How does an antibody grip a surface where acidic side chains crowd around small nonpolar patches? Covering the patches can be favorable, but carboxylates resist losing their water unless they find polar partners. This site on a nuclear transport factor 2 family protein poses that problem. All structures and outcomes here are computational predictions, with no experimental measurement behind them.

Target: MSSTEDVLDHHLDAFGAQDMEENLKDYGEDSVLITHSDVFRGIDEIEGAFEAFFEEFDHSDTELSVDRKVIEGDVAYITWNAETPENVYEFATDTFLIRDGAIETQTLGAVVSPKD

Starting antibody Fv: VH: EVQLQESGPSLVKPSQTLSLTCSVTGDSIRFLGWSWIRKFPGNKLEYMGYIDVLGTINYHPSLKSRISITRDTSKNQYYLQLNSVTTEDTATYYCASHNGRVWGAGTTVTVSS VL: DIVLTQSPATLSVTPGDSVSLSCRASQSVSGRLHWYQQKSHESPRLLIKYASTLESGIPSRFSGSGSGTDFTLSINSVETEDFGMYFCQQTLNGQYTFGGGTKLEIK

Modelled complex:
């Protein structure tokens, strides 16, 4: 049985490697991803969202740093920043509700500035 | 199969606003970034800007003061507005996926009195 | 602004010839250089991404090479369907630009 932190760490590793197959193992059929601009319901829509994220982040020039990690029961919380070839993520935060070894709900908010 | 189609006026008067719509079929626009590109007479291509899956917008610096790119995910459409057009904005306008893999057929817009 | 200079402006060849098209960037683009083909009355078509990666569905006679500021699109044994315009595009730092194009035409 994976702990909340084990699921979070696997998610961070899968995202860092841009490994879709491993990334999706952390989600259930009815998982929900909520961003500051949209809601992705179910694993097919979540996969679509991560295809876009991976396309942006999967470059040798990408820098990604997790600044804070908090585990409180079933809830995981991170803040992070990044620089991709296209954007600067000045501040971003995710909250994860993790139950039965899977991400049930994830939120994402970010301050994103396009690079000039 | 994802398909894109531009629509809007073929003739716009100087100083007016050019408004174009890109209608997307075959997949949701929520899952990709989307761009506007134009081709001037003489075969010069100019990248105008894009909107990504998080709603982040990037515009070509020369257009930044007069361009707007927006999307409506419920209609599966995204839009270009270009304010204060001049005859130098006469071009064929394309919508395209940001990764460059899918393009619309293009729509020619003439700016003339 | 990163300027992409393509040469030659026009290249006249006979089908079966092998050709190379040049794209030179005013500063390094870190391999974020892509090649498009545009035939008359058609939309651009992506051929090569990230300098050397062939896009799915593109014939293997197309190849790309180069890094930094100097990039080359090669066509091995030009076919009649290959005539048209070729553009390079750079995508460094969100400020995308295209080269001026090379016209590949029948001799």
């Amino acid at each position: 049985m994976s702990s909340t932190e084990d699921v979070l760490d696997h998610h961070l590793d899968a995202f860092g490697a841009q490994d879709m197959e491993e990334n999706l193992k952390d989600y259930g059929e009815d998982s929900v991803l909520i961003t500051h601009s949209d809601v992705f319901r179910g694993i097919d829509e979540i996969e679509g969202a991560f295809e876009a994220f991976f396309e942006e982040f999967d470059h040798s020039d990408t820098e990604l740093s997790v600044d804070r990690k908090v585990i409180e029961g079933d809830v995981a919380y991170i803040t992070w920043n990044a620089e991709t070839p296209e954007n600067v993520y000045e501040f971003a935060t995710d909250t994860f509700l993790i139950r039965d070894g899977a991400i049930e709900t994830q939120t994402l908010g970010a301050v994103v500035s396009p690079k000039d | 199969e994802v398909q894109l189609q531009e629509s809007g006026p073929s003739l716009v008067k100087p100083s007016q606003t050019l408004s174009l719509t890109c209608s997307v079929t075959g997949d949701s626009i929520r899952f990709l970034g989307w761009s506007w590109i134009r081709k001037f007479p003489g075969n010069k291509l100019e990248y105008m800007g894009y909107i990504d899956v998080l709603g982040t917008i990037n515009y070509h610096p020369s257009l930044k003061s007069r361009i707007s790119i927006t999307r409506d995910t419920s209609k599966n459409q995204y839009y270009l507005q270009l304010n204060s057009v001049t005859t130098e904005d006469t071009a064929t306008y394309y919508c395209a996926s940001h990764n460059g893999r899918v393009w619309g057929a293009g729509t020619t817009v003439t700016v003339s009195s | 602004d990163i300027v992409l200079t393509q040469s030659p402006a026009t290249l006249s060849v006979t089908p079966g010839d092998s050709v190379s098209l040049s794209c030179r960037a005013s500063q390094s683009v870190s391999g974020r250089l892509h090649w498009y083909q545009q035939k008359s009355h058609e939309s651009p078509r992506l051929l090569i991404k990230y300098a050397s990666t062939l896009e799915s569905g593109i014939p293997s006679r197309f190849s790309g090479s180069g890094s930094g500021t100097d990039f080359t699109l090669s066509i091995n044994s030009v076919e009649t369907e290959d005539f048209g315009m070729y553009f390079c595009q750079q995508t460094l730092n969100g400020q995308y630009t295209f080269g001026g194009g090379t016209k590949l035409e029948i001799k």

Numbering is sequential along each chain. Initially, CDR-H1 meets target Asp38, Phe40 and Glu45, CDR-H2 spans target His36 to Pro114, and both chains surround target Glu86. Each variant is made from, and compared with, the best design so far, called the parent.

## Heavy-chain 30 and 31

Q: What do heavy-chain R30K and F31N do in CDR-H1?

A: The variant ranks far lower, with no reliable pose. Arg30 forms salt bridges with target Asp38 and Glu45, while Phe31 rests against target Phe40, Glu45 and Gly48. Lysine keeps the charge without arginine's forked tip, and asparagine removes the ring. Either loss could matter.

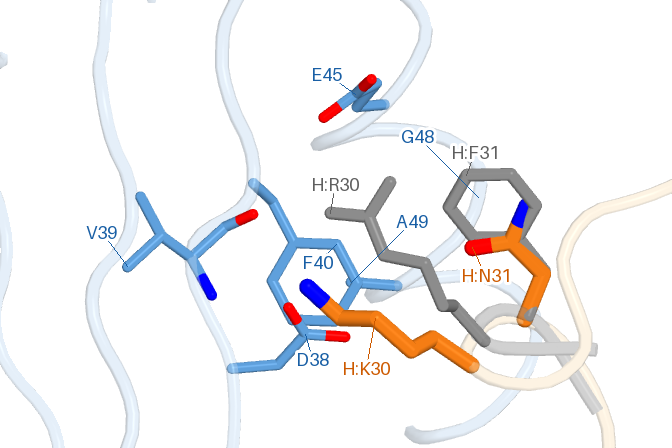
Heavy-chain R30K and F31N are overlaid on the parent's pose, with old side chains gray, new ones orange and target residues, including Asp38, Phe40 and Glu45, blue. Dashes in these pictures mark polar contacts in a single prediction; the description keeps to bonds found in a majority of the models.

## Light-chain 32 and 91

Q: How do light-chain R32L in CDR-L1 and T91F in CDR-L3 fare?

A: The modelled interface improves, and both are carried forward. Leu32 gives up arginine's hydrogen bond to target His59 but still touches target Pro85. Phe91 lies against target Glu86, whereas threonine had no steady contact. Better packing around this loop may outweigh the losses, which include heavy-chain Asn58's hydrogen bond to the target Lys115 backbone.

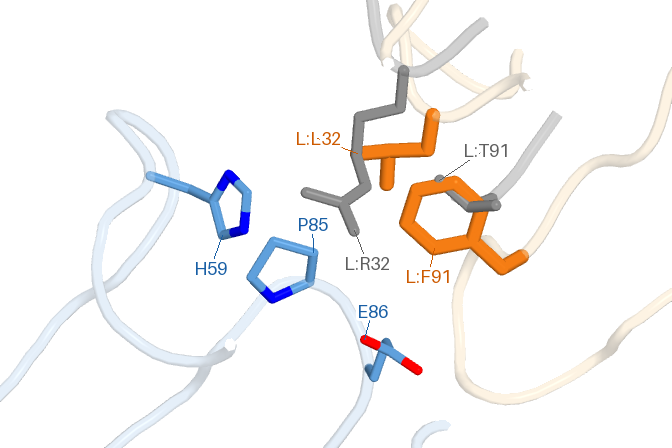
Light-chain R32L and T91F appear with target His59, Pro85 and Glu86.

## Heavy-chain 58

Q: What follows from heavy-chain N58W in CDR-H2?

A: It is expected to help greatly and joins the parent. Both residues contact target Pro114, but a broad indole probably covers the proline ring better than a small amide. Heavy-chain Thr56 also reaches that proline, while heavy-chain Val53 leaves target Phe53.

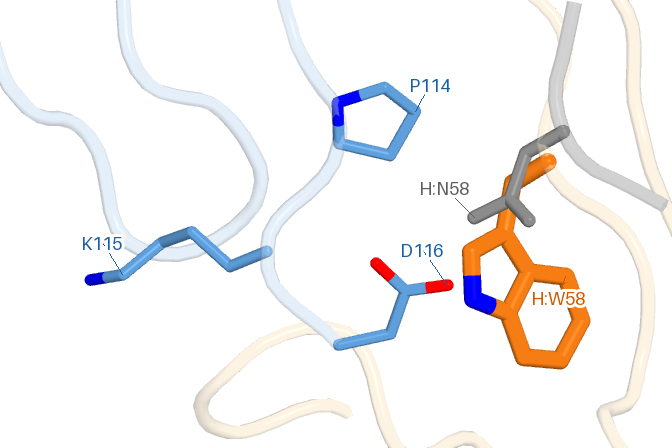
Heavy-chain N58W appears with target Pro114, Lys115 and Asp116.

## Light-chain 30

Q: What does light-chain S30Y do in CDR-L1?

A: It is computed to be strongly unfavorable. Serine grazes target Asp61, and tyrosine finds no lasting partner. Light-chain Asn93 loses hydrogen bonds to target Pro85 and Lys115, and light-chain Tyr96 loses packing against target Glu86, suggesting that the bulk disturbs neighboring CDR-L3.

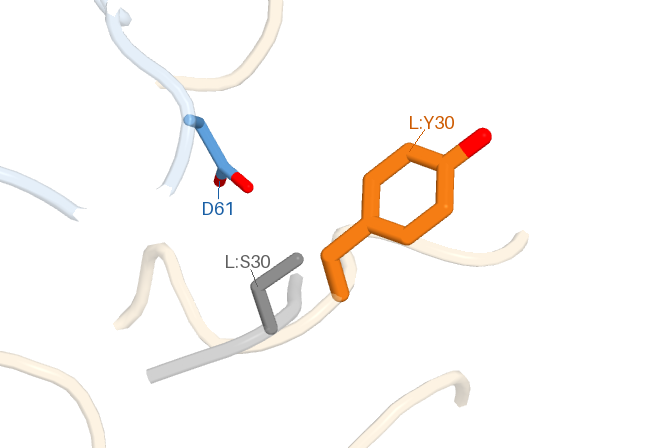
Light-chain S30Y is drawn with target Asp61.

## Heavy-chain 50 and light-chain 96

Q: What happens with heavy-chain Y50T in CDR-H2 and light-chain Y96F in CDR-L3?

A: The modelled interface deteriorates sharply, leaving the pose uncertain. Tyr50 only brushes target Glu86 and Asn87 in this parent, but Tyr96 hydrogen-bonds to that glutamate, which phenylalanine cannot do. The missing hydroxyl or the space left by threonine could be responsible.

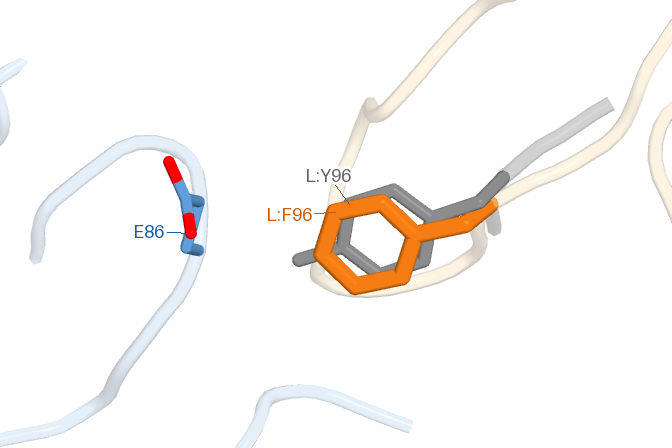
Light-chain Y96F is shown with target Glu86.

## Tyrosine at heavy-chain 57

Q: How does heavy-chain I57Y in CDR-H2 compare?

A: It ranks far lower and yields no dependable pose. Isoleucine scarcely reaches target Pro114, so direct contacts do not explain the drop.

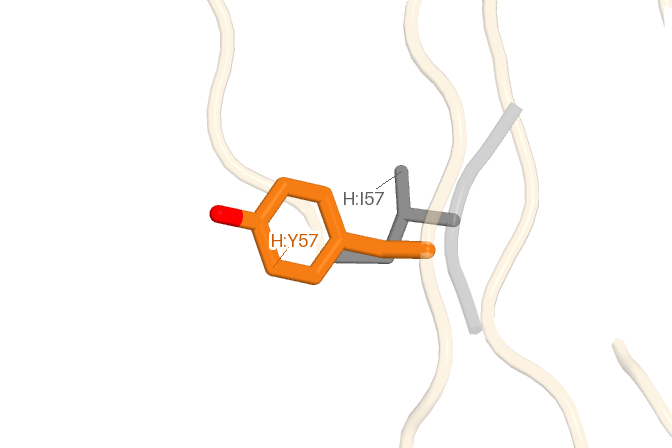
Heavy-chain I57Y is shown, with no target residue near enough to draw.

## Tryptophan at heavy-chain 50

Q: What about heavy-chain Y50W in CDR-H2?

A: This variant ranks higher and becomes the parent. Tyrosine's glancing contacts with target Glu86 and Asn87 give way to packing against target Pro114, which now meets both tryptophans. Heavy-chain His98 also settles against target Glu86. This packing apparently outweighs light-chain Asn93's lost hydrogen bonds to target Pro85 and Lys115.

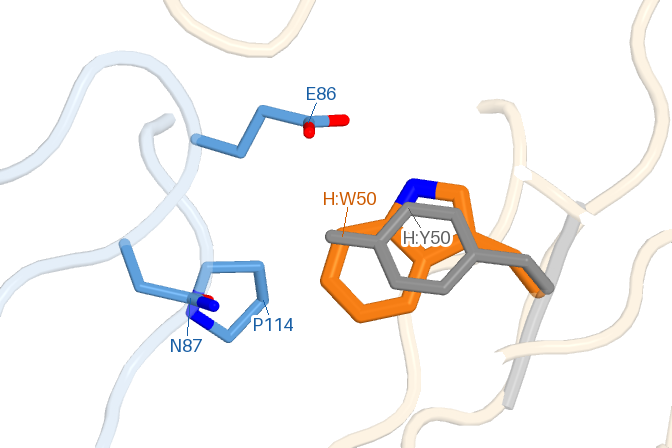
Heavy-chain Y50W appears with target Glu86, Asn87 and Pro114.

## Light-chain 91

Q: What does the light-chain reversion F91T do in CDR-L3?

A: It is expected to hurt badly. Threonine hardly reaches target Glu86, and heavy-chain His98 loses its packing there too. Light-chain Asn93 gains backbone hydrogen bonds, but they do not compensate. This isolates Phe91 as valuable, probably because its ring helps enclose the glutamate.

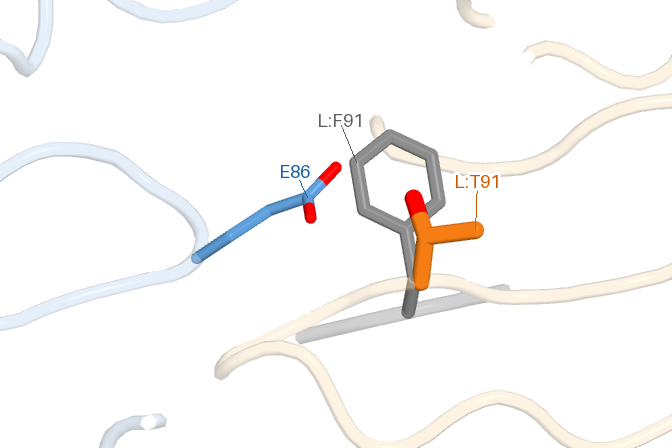
Light-chain F91T is drawn with target Glu86.

## Threonine at heavy-chain 57

Q: How does the smaller, more polar heavy-chain I57T fare?

A: The modelled interface deteriorates greatly. Both residues merely graze target Pro114, yet heavy-chain Trp50 loses that proline and heavy-chain Val53 loses its backbone hydrogen bond to target Ser37. Isoleucine may therefore support the shape of CDR-H2.

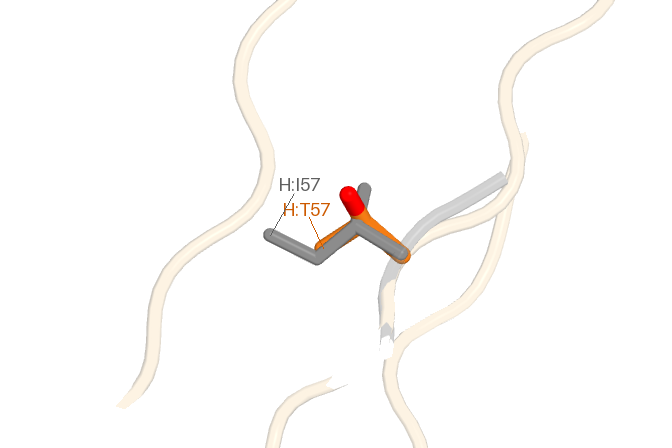
Heavy-chain I57T appears with no target residue in drawing range.

## Heavy-chain 57 and light-chain 32

Q: What if heavy-chain I57T is combined with light-chain L32R?

A: The pair ranks far lower, and the pose shifts. Leu32's packing against target Pro85 is replaced by arginine's salt bridge to target Asp58 and hydrogen bond to the target Ala17 backbone. Heavy-chain Trp50 and light-chain Phe91 lose their packing. Since I57T is unfavorable alone, arginine's share is unclear.

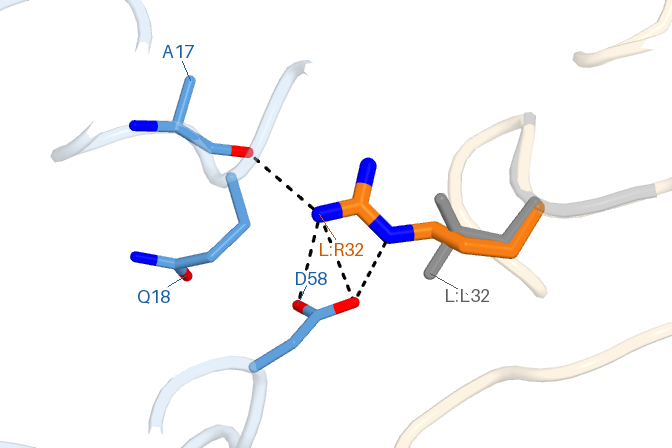
Light-chain L32R is shown with target Ala17, Gln18 and Asp58, with the parent overlaid on the new pose.

## Heavy-chain 98

Q: What does a positive charge from heavy-chain H98K bring to CDR-H3?

A: The ranking is essentially unchanged, so histidine stays. A salt bridge to target Glu86 replaces histidine's hydrogen bond and packing. Elsewhere, light-chain Asn93 gains contacts, while heavy-chain Arg30 loses its salt bridge to target Asp38 and heavy-chain Asn99 its hydrogen bond to target Glu55. Gains and losses seem to cancel.

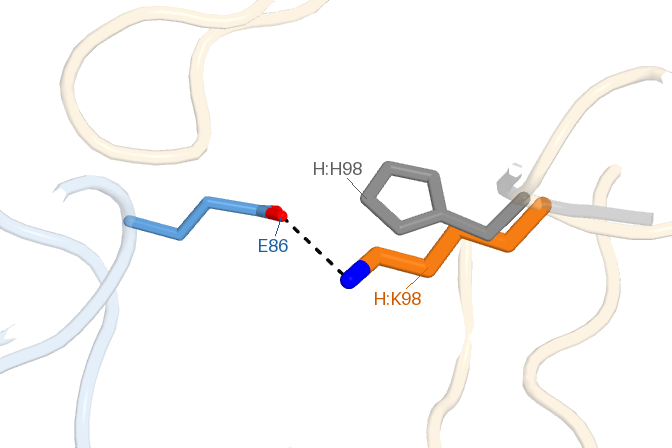
Heavy-chain H98K appears with target Glu86.

## Heavy-chain 57 and light-chain 91

Q: How do heavy-chain I57G and light-chain F91I behave together?

A: They are computed to be highly unfavorable, and no clear pose emerges. Glycine may loosen CDR-H2 where Ile57 skirts target Pro114, while F91I removes the ring beside target Glu86. Their effects cannot be separated.

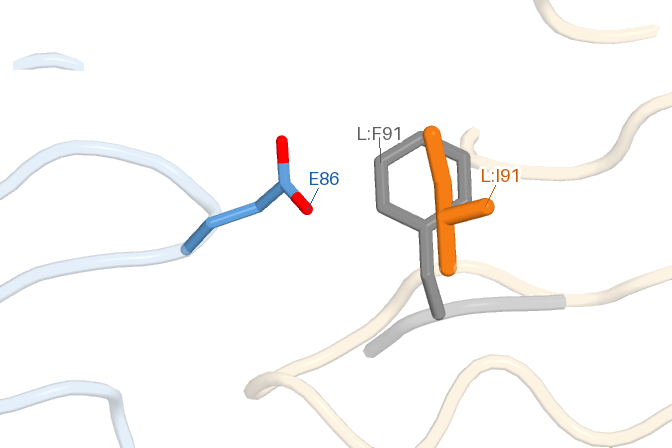
Light-chain F91I is overlaid on the parent's pose beside target Glu86.

## Heavy-chain 56

Q: What comes of the polar exchange heavy-chain T56N in CDR-H2?

A: It ranks much lower. Asparagine keeps threonine's contact with target Val112, but its neighbors rearrange. Heavy-chain Trp50 leaves target Pro114, and heavy-chain Val53 and Leu54 trade some contacts at target Ser37 and His36 for target Phe53 and Leu108. Threonine's branched shape may keep the loop aligned.

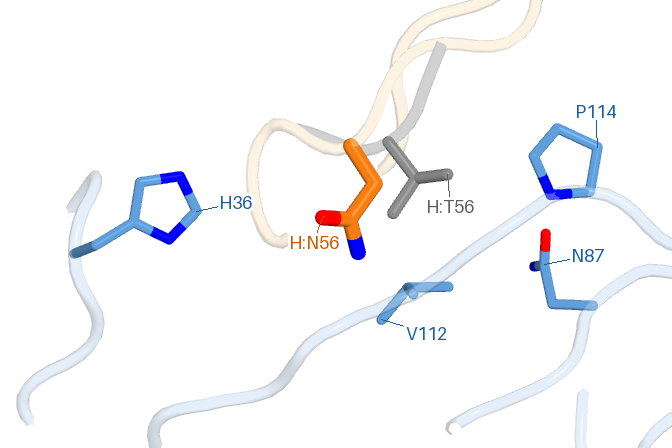
Heavy-chain T56N appears with target His36, Asn87, Val112 and Pro114.

## Heavy-chain 58 and light-chain 30

Q: What results from heavy-chain W58Y with light-chain S30R?

A: The substitutions are expected to hurt severely, and the pose becomes unreliable. Tyrosine offers target Pro114 a smaller ring. Arginine could pair with target Asp61, which serine only brushes, but it adds bulk where S30Y also fared poorly. Neither substitution can be singled out.

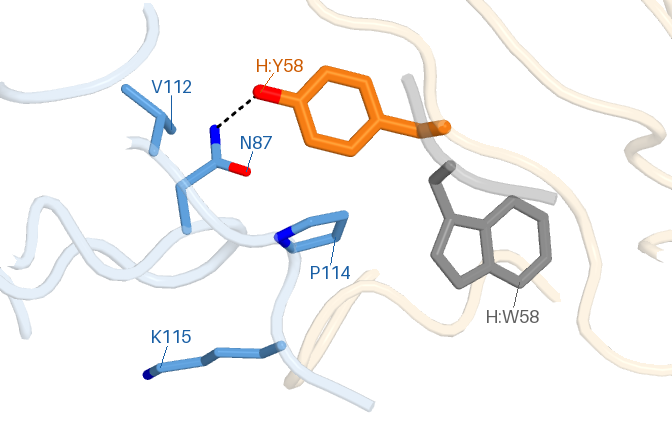
Heavy-chain W58Y is drawn with target Asn87, Val112, Pro114 and Lys115.

## Tyrosine at heavy-chain 30

Q: How does the aromatic heavy-chain R30Y affect CDR-H1?

A: The modelled interface deteriorates steeply, with no trustworthy placement. Tyrosine could in principle pack against target Phe40, but it cannot reproduce arginine's salt bridges to target Asp38 and Glu45, a likely cause.

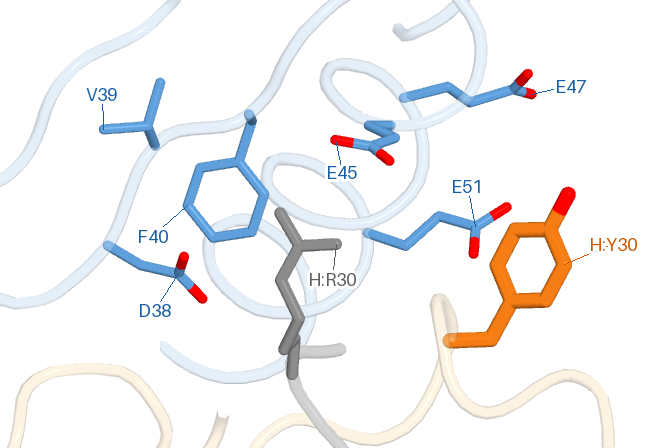
Heavy-chain R30Y is overlaid on the parent's pose near target Asp38, Phe40 and Glu45.

## Heavy-chain 54

Q: What does heavy-chain L54D do in CDR-H2?

A: It is computed to be very unfavorable, leaving the pose unresolved. Leucine nestles against target Thr35, His36 and Phe53, while its backbone hydrogen-bonds to target His36 and Ser37. Aspartate presumably sacrifices that packing and buries a negative charge against an acidic protein.

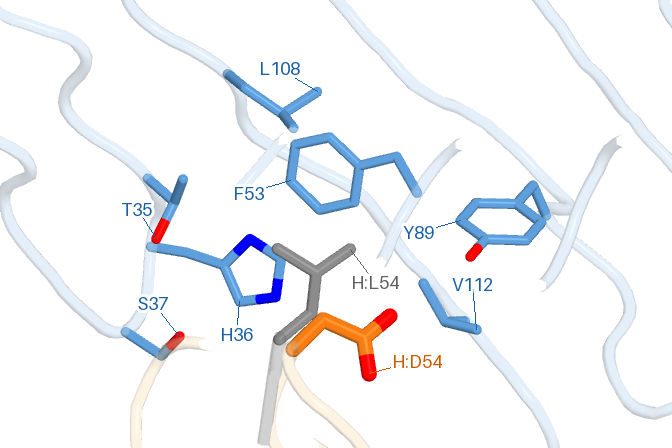
Heavy-chain L54D is overlaid on the parent's pose among target Thr35, His36, Ser37 and Phe53.

## Serine at heavy-chain 30

Q: What about a small polar residue, through heavy-chain R30S?

A: The variant ranks far lower and lacks a convincing pose. Short, neutral serine cannot bridge target Asp38 and Glu45 as arginine does. Taken with the other variants here, this suggests that arginine's charge and geometry both suit the patch.

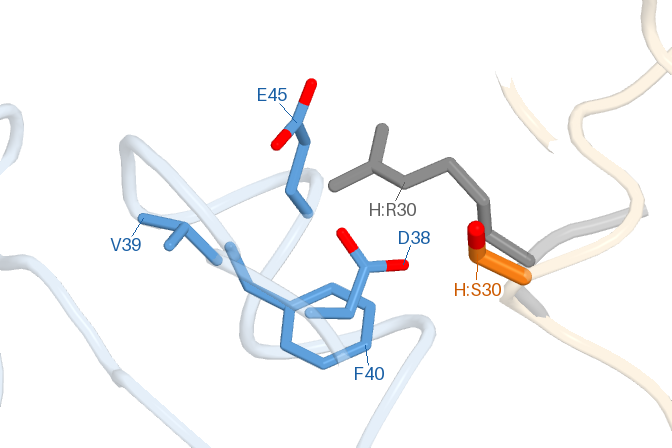
Heavy-chain R30S is overlaid on the parent's pose near target Asp38, Val39, Phe40 and Glu45.

## What the predictions favor

The best design carries heavy-chain Y50W and N58W with light-chain R32L and T91F. It ranks far higher than the start, and its interface is predicted with confidence.

Final sequence: VH: EVQLQESGPSLVKPSQTLSLTCSVTGDSIRFLGWSWIRKFPGNKLEYMGWIDVLGTIWYHPSLKSRISITRDTSKNQYYLQLNSVTTEDTATYYCASHNGRVWGAGTTVTVSS VL: DIVLTQSPATLSVTPGDSVSLSCRASQSVSGLLHWYQQKSHESPRLLIKYASTLESGIPSRFSGSGSGTDFTLSINSVETEDFGMYFCQQFLNGQYTFGGGTKLEIK

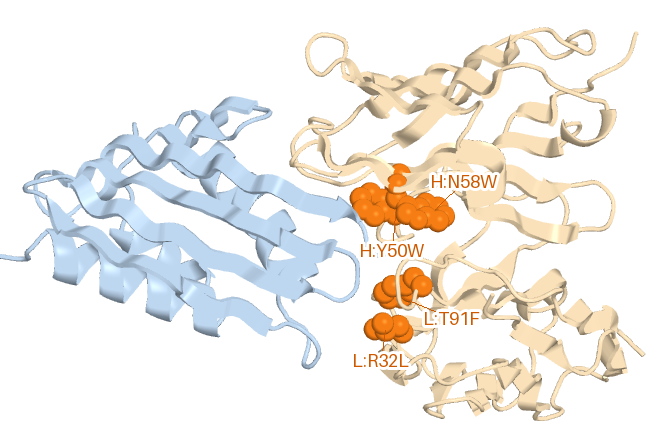
The final complex shows the target in pale blue, the antibody in pale orange and the substituted side chains as orange spheres.

The predictions favor broad aromatic surfaces against the target's loops: tryptophans at heavy-chain 50 and 58 for target Pro114, and phenylalanine at light-chain 91 for target Glu86. That glutamate retains hydrogen bonds from heavy-chain His98 and light-chain Tyr96, and offering it lysine brings no net gain. Light-chain Leu32 fits beside target Pro85, though its own contribution is never isolated.

They also favor keeping heavy-chain Arg30 across target Asp38 and Glu45, with Phe31 beside it, and nonpolar heavy-chain Leu54 against target Phe53. Branched heavy-chain Thr56 and Ile57 appear to hold CDR-H2 in shape. The predictions argue against bulk at light-chain 30, negative charge at heavy-chain 54, and treating a residue as free to change simply because it makes little contact with the target.